The target is a bacterial DUF433 domain-containing protein.

Target sequence: MTPIPVIHKQYVEWRKNGYWIKESRVSLDSVVYAFLNGTSPEAIVQSFPVLTLEQVYGAIAFYLANREAIDAYLREGEAEFEKLRQAARDRKN

Starting minibinder sequence: SEKPHLVNAFPQLKSVMSQDEIDEEDVEILEELQESLEELMEDPEFAEQAEELLSIVEDLLAEAEEAMQ

Computed backbone of the complex, before any changes:
């Protein structure tokens, strides 16, 4: 029995020093944080209507398959961003 | 609505600032962020955060304009 052809997709890409939902300007961060806060995939699409439900589930699956690496990436991103915010405050003073 | 777009602004800014060069796509992203942050300034709950990010966006746009001359 020959299998019926199916589509195999990648939903998340690394570019410009970050993880992004492919073919969009929506970060993996946005989808993962919403997911971890208990937001349903359908509600995430409402917040980011440019995304399809398929893309949101694909991003969540990517996260769950790569939790350790992505958790570290998110933590490092938060720390780096706090430094940027502090620098902006210092310039205003 | 306000929180999701503010959350997405963080990685977009981090991405632009981590690169050696700001390209035309980055400028488009920064200009969209500028509009969103200016709207968010009207919400008292997020105005301080929006102002901080807007300051960063404006500096990056000025830097990009200088580099393109």
């Amino acid at each position: 029995m020959t299998p019926i052809p199916v589509i195999h997709k990648q939903y998340v890409e690394w570019r410009k020093n970050g993880y992004w939902i492919k073919e969009s300007r929506v970060s993996l961060d946005s989808v993962v944080y919403a997911f971890l806060n208990g937001t349903s995939p359908e509600a995430i699409v409402q917040s980011f209507p440019v995304l399809t439900l398929e893309q949101v589930y694909g991003a969540i699956a990517f996260y769950l398959a790569n939790r350790e690496a992505i958790d570290a990436y998110l933590r490092e991103g938060e720390a780096e961003f706090e430094k940027l915010r502090q620098a902006a405050r210092d310039r205003k003073n | 609505s306000e929180k999701p777009h503010l959350v997405n602004a963080f990685p977009q800014l981090k991405s632009v600032m981590s690169q050696d060069e700001i390209d035309e796509e980055d400028v488009e992203i920064l200009e969209e962020l500028q509009e969103s942050l200016e709207e968010l300034m009207e919400d008292p709950e997020f105005a301080e955060q929006a102002e901080e990010l807007l300051s960063i966006v404006e500096d990056l746009l000025a830097e990009a304009e200088e580099a393109m001359q």

All structures and binding effects described here are computed predictions, not experimental measurements.

## Trial 1: E28F and E52R

The binder receives E28F in helix 2 and E52R in helix 3. Its predicted hold on the target is far looser. The original glutamates form salt bridges, E28 with target R25 and E52 with target R85 and R89. The variant cannot be placed reliably, plausibly because it removes these acids and sets a positive charge among arginines.

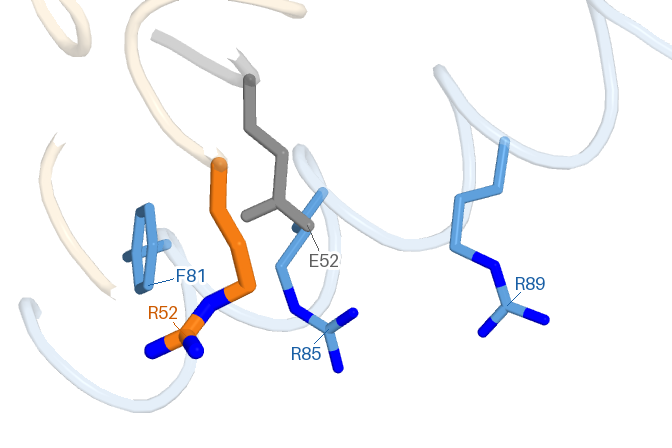
E52R beside target F81, R85 and R89, with the old side chain gray, the new one orange and target residues blue. Dashes in these pictures mark polar contacts in a single prediction; the text counts only contacts that most of the models share.

## Trial 2: E52D and I56V

Helix 3 is changed by E52D and I56V. The predicted outcome for binding is an improvement. D52 keeps the salt bridges to target R85 and R89 and also packs against them, while V56 meets target L84 where I56 met A88. Shorter side chains may let the binder settle closer, since its F10 and P11 gain packing, although some polar contacts to target R15 and K16 disappear. This variant becomes the parent sequence.

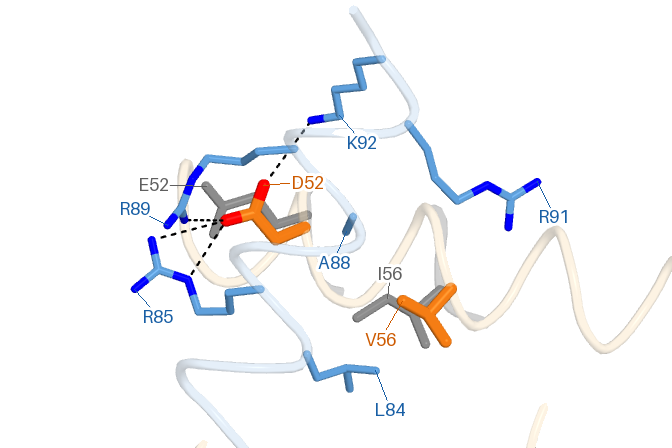
E52D and I56V with target L84, R85, A88 and R89.

## Trial 3: N8H and D52Q

N8H and D52Q leave the modelled hold looser than that of the parent sequence. In helix 1, N8 hydrogen-bonds to the backbone of target R25 and S27 and to the side chains of S27 and S30. Of these bonds, histidine keeps only that to S30. Q52 trades its salt bridges for a hydrogen bond to target R85, so either mutation could be responsible.

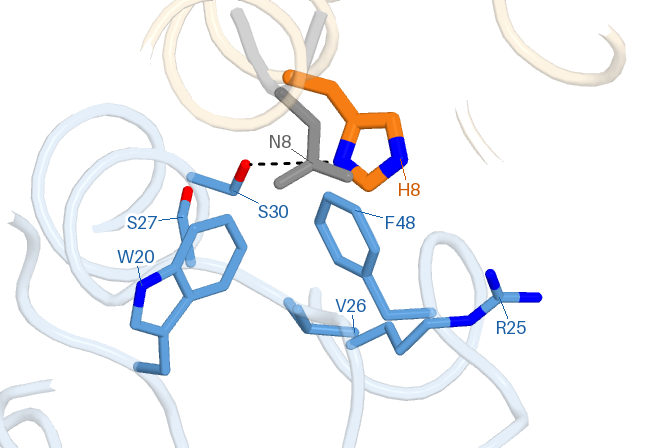
N8H among target R25, S27, S30 and F48.

## Trial 4: L13K and M17Y

As a result of L13K and M17Y, predicted affinity falls sharply. Both original helix 1 residues rest against target L84, and the variant has no dependable bound structure. A charged lysine and a bulky tyrosine may suit this nonpolar spot poorly.

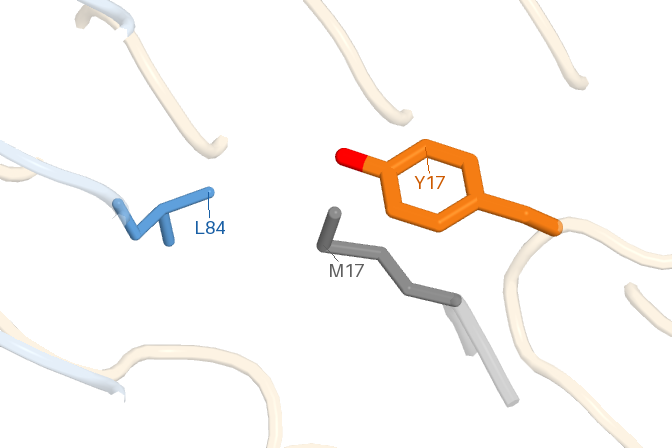
M17Y near target L84, with the variant laid onto the earlier design's pose.

## Trial 5: P4S and E32Q

The P4S and E32Q variant shows essentially unchanged predicted binding. Early in helix 1, S4 keeps proline's contact with target F48 but not S47. In helix 2, Q32 gives up the salt bridge to target R25, which suggests that this bridge is dispensable. Neither mutation is kept.

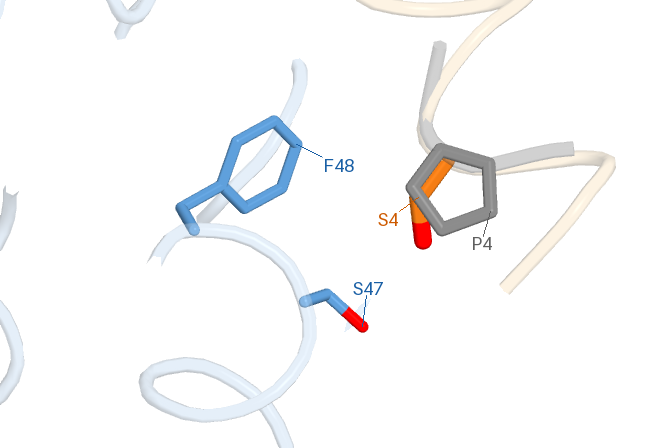
P4S beside target S47 and F48.

## Trial 6: Q12Y and V56E

The mutations are Q12Y and V56E, and the computed hold is much looser. In helix 1, Q12 lies against target W20 and hydrogen-bonds to the backbone of target R25, while V56 touches target L84. No convincing complex emerges for the variant. Tyrosine may be too large to preserve the bond, and glutamate is a poor partner for leucine.

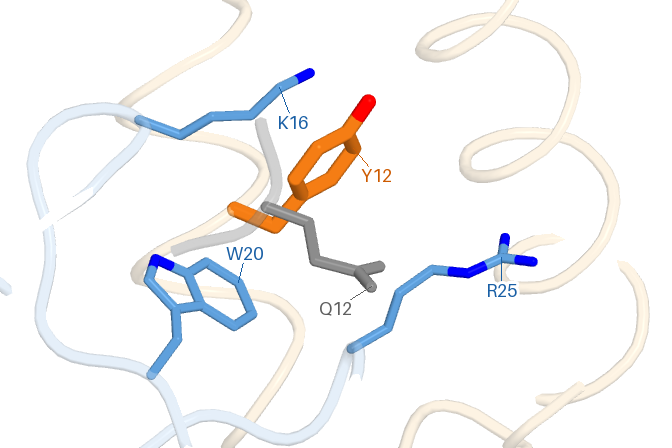
Q12Y with target K16, W20 and R25.

## Trial 7: S15E and E48R

The binder acquires S15E in helix 1 and E48R in helix 3. The expected outcome for binding is a steep decline. S15 sits against target K16, and E48 only grazes target R85 and R89. The variant's placement is uncertain, and these modest contacts do not explain so large an effect, though R48 might repel the arginines.

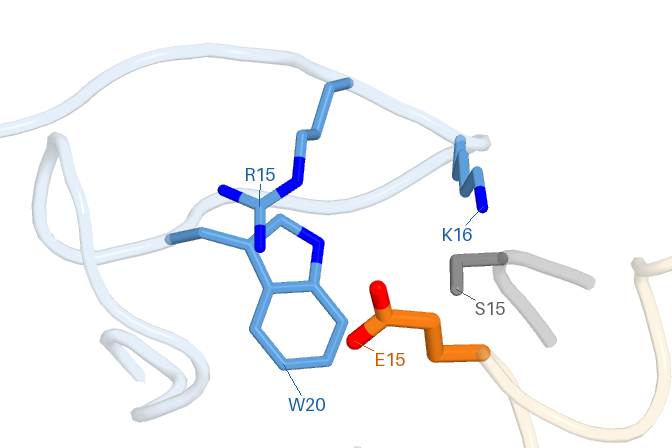
S15E near target R15, K16 and W20.

## Trial 8: N8L and I29Q

N8L and I29Q leave the predicted hold far looser than that of the parent sequence. L8 touches target F48, but its side chain cannot make asparagine's hydrogen bonds. In helix 2, Q29 loses most of isoleucine's packing against target R25, and the whole binder shifts. Together with trial 3, this suggests that N8 helps fix the position of helix 1.

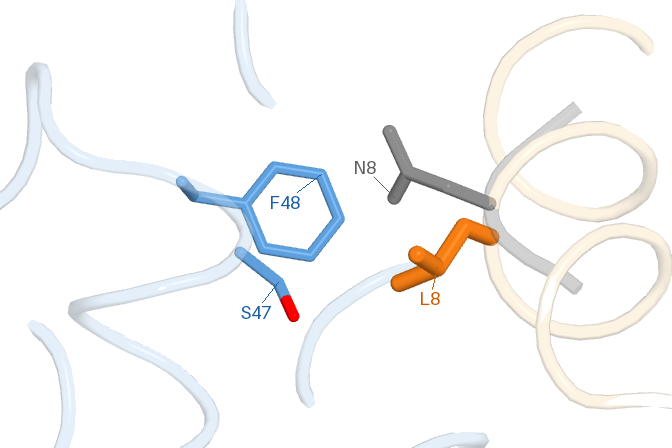
N8L beside target S47 and F48, with the old binder laid onto the new pose.

## Trial 9: F10L and Q19A

With F10L and Q19A, computed affinity decreases. From helix 1, the F10 ring spans target G77, E80, F81 and L84, whereas the smaller leucine reaches only G77 and F81. In the following loop, A19 loses glutamine's hydrogen bond and packing with target K16. Both losses may contribute.

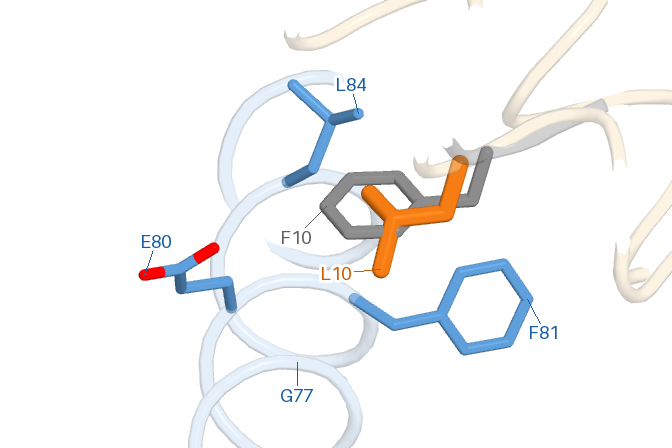
F10L against target G77, E80, F81 and L84.

## Trial 10: Q12R and D52E

The Q12R and D52E variant shows greatly reduced predicted binding. No trustworthy arrangement replaces the contacts of Q12 with target W20 and R25, or of D52 with target R85 and R89. Because the starting design accommodates E52, suspicion falls mainly on R12, which brings a positive charge near target R25.

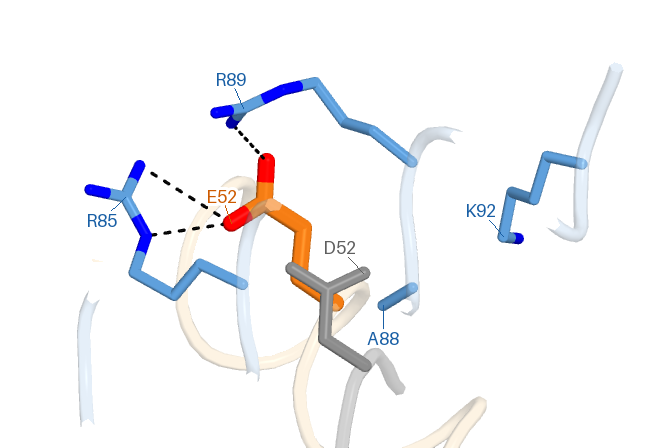
D52E with target R85, A88, R89 and K92.

## Trial 11: K14V and Q49T

The changes are K14V in helix 1 and Q49T in helix 3, and the modelled hold is far looser. K14 touches target N17 and forms a salt bridge with target E80, while Q49 lies against target F81 and R85. The short, branched replacements scarcely reach these partners, so length probably matters at one or both positions.

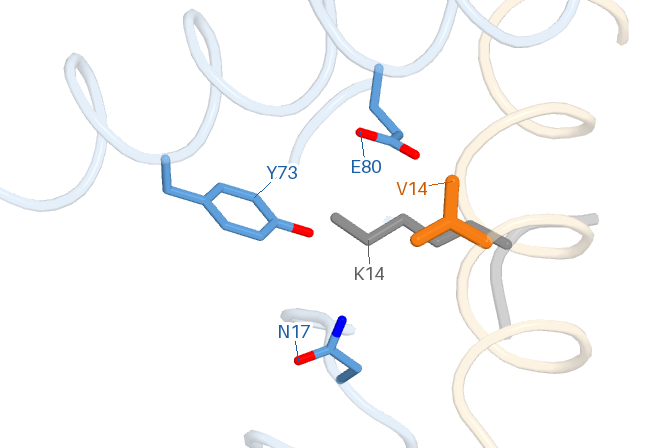
K14V near target N17, Y73 and E80.

## Trial 12: F10E and S18K

Helix 1 receives F10E and S18K. The predicted outcome for binding is a large decline. Of the ring's partners, E10 retains only target F81. S18 contacts target K16 and N17, whereas K18 bonds to target N17, D29 and Y73. The binder moves, however, and N8 loses its bonds to the target backbone. The new polar contacts apparently cannot compensate.

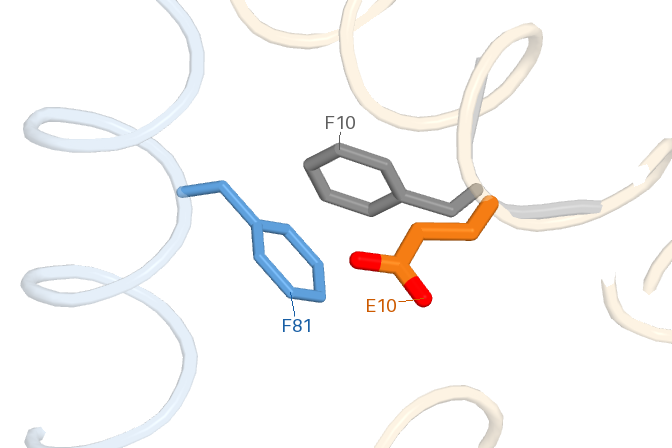
F10E beside target F81, with the old binder laid onto the new pose.

## Trial 13: S15P and E25D

S15P and E25D leave the expected hold much looser than that of the parent sequence. S15 touches target K16, while E25 in helix 2 only brushes target K16 and R25. The variant has no well-defined binding mode. Proline lacks the backbone hydrogen that a helix needs, so distortion of helix 1 is a reasonable guess.

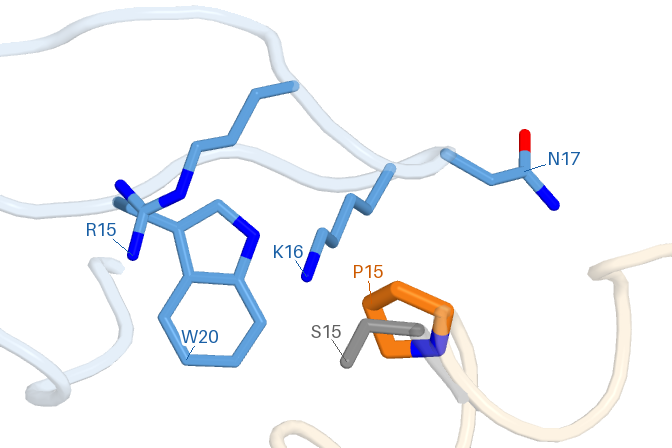
S15P near target K16, N17 and W20, with the variant laid onto the earlier design's pose.

## Trial 14: F10L and L13E

As a result of F10L and L13E, modelled affinity drops steeply. F10 and L13 both cover target L84, and the variant cannot be positioned with confidence. F10L accompanies a smaller loss in trial 9, which points to the charge at binder position 13 as an added burden.

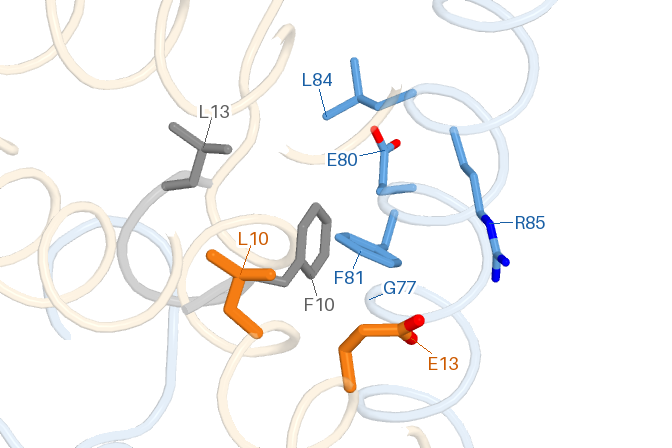
F10L and L13E with target E80, F81 and L84.

## Trial 15: V7I and Q19D

The V7I and Q19D variant shows about the same predicted binding as the parent sequence. In helix 1, I7 meets target D29 and Y33 just as valine does. D19 replaces a hydrogen bond to target K16 with a salt bridge, seemingly an even exchange. The variant is not adopted.

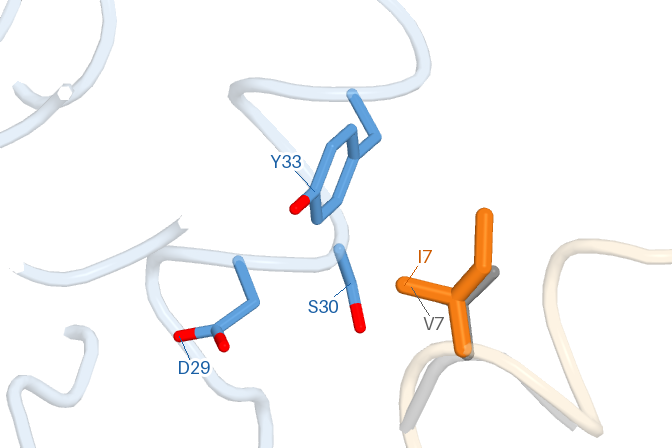
V7I beside target D29, S30 and Y33.

## Trial 16: K3R and P4I

The mutations are K3R and P4I, at the start of helix 1, and the predicted hold is tighter. K3 has no lasting contact, and R3 merely grazes target N37. I4 touches target S47 and F48, as proline does, but may fill the space better. Nearby, N8 gains packing with target S30 and loses its bond to target R25. The contacts do not clearly explain the gain, and both mutations enter the parent sequence.

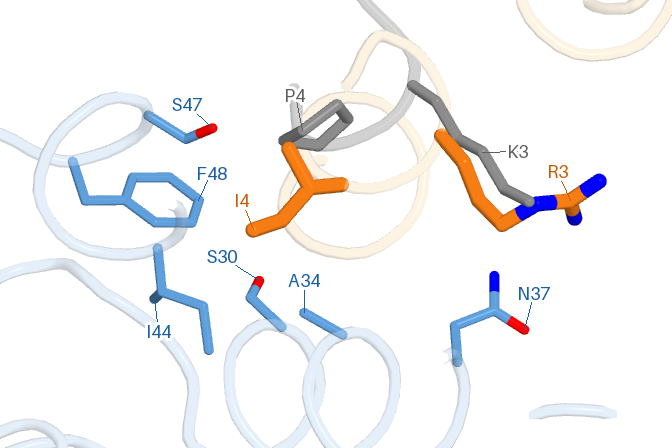
P4I and K3R with target N37, S47 and F48.

## Trial 17: V7I and P11M

Helix 1 is changed by V7I and P11M. The computed outcome for binding is an improvement. Each position keeps its target partners, D29 and Y33 for I7, and W20, S27 and D29 for M11. Elsewhere, I4 gains a backbone hydrogen bond to target S30, and H5 and L6 reach target F48 and F81 respectively, while some other packing is lost. Given trial 15, the long, flexible methionine is the likelier contributor, although it is not tested alone. Both mutations are carried forward.

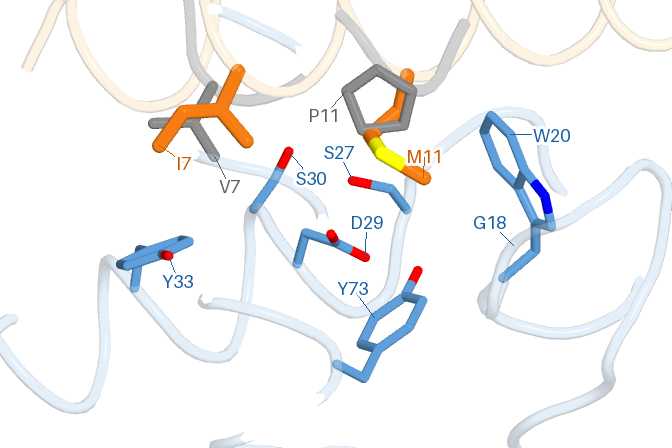
P11M and V7I among target W20, S27, D29 and Y33.

## Trial 18: Q12E and L13M

Q12E and L13M leave the predicted hold about as it is in the parent sequence. E12 stays against target W20 and swaps a hydrogen bond to the backbone of target R25 for a salt bridge with its side chain. M13 preserves the nonpolar contact with target L84. The new contacts appear equivalent to the old, and the parent sequence stands.

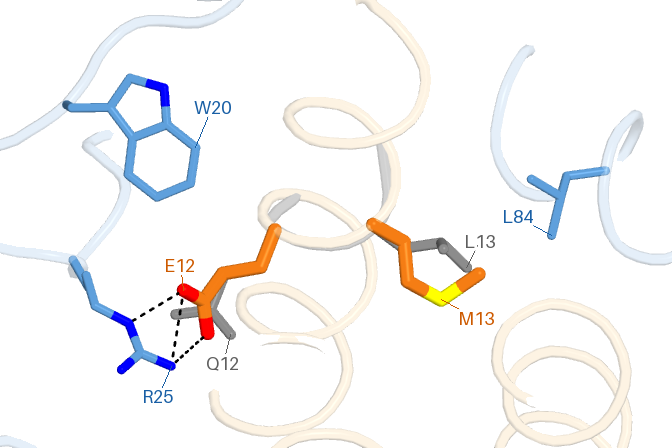
Q12E and L13M with target W20, R25 and L84.

## Trial 19: S15A and D23S

With S15A and D23S, expected affinity holds roughly steady. Like serine, A15 rests against target K16, and loop position 23 makes no persistent contact in either form. Binder Q19 loses its hydrogen bond to target K16 at little apparent cost. Neither mutation is retained.

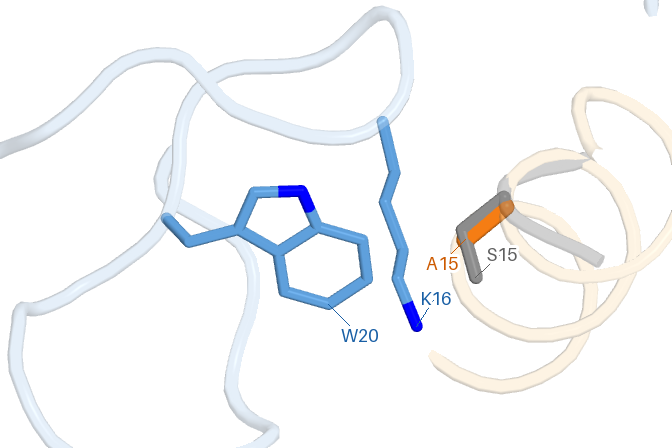
S15A beside target K16 and W20.

## What the target wants

The best design comes from trial 17. It carries K3R, P4I, V7I, P11M, E52D and I56V, and is predicted to bind far better than the starting design, with a confidently modelled interface.

Final sequence: SERIHLINAFMQLKSVMSQDEIDEEDVEILEELQESLEELMEDPEFAEQAEDLLSVVEDLLAEAEEAMQ

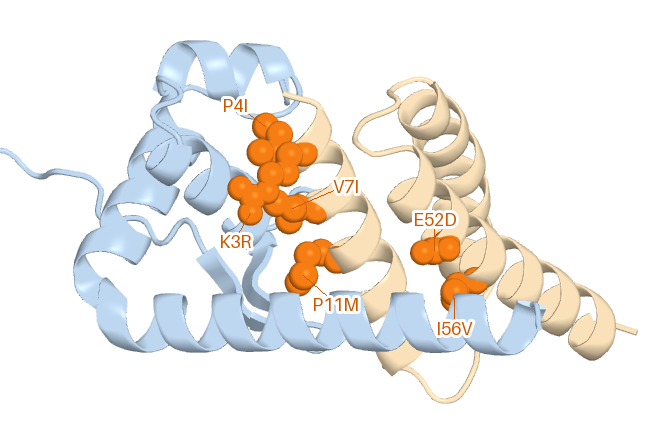
The whole final complex, with the target pale blue, the binder pale orange and side chains that differ from the start as orange spheres.

The predictions favor a binder whose first helix combines precise hydrogen bonds with broad nonpolar packing. Asparagine suits position 8, facing target R25, S27 and S30, and is flanked by the hydrophobic I4, I7 and M11. Around target F81 and L84, the preference is for phenylalanine at binder position 10, leucine or methionine at 13, and nonpolar residues at 17 and 56. Complementary charges border this patch, with D52 facing target R85 and R89 and K14 facing target E80. Glutamine supplies reach at binder position 49, glutamine or glutamate fits at 12, and a small serine or alanine fits at 15.

Because the mutations come in pairs, these individual preferences remain inferences. The predictions disfavor charges at binder positions 10, 13 and 56, arginine facing the target's arginines, tyrosine at 12 or 17, short branched residues at 14 and 49, proline or glutamate at 15, and replacements that give up the hydrogen bonding of N8.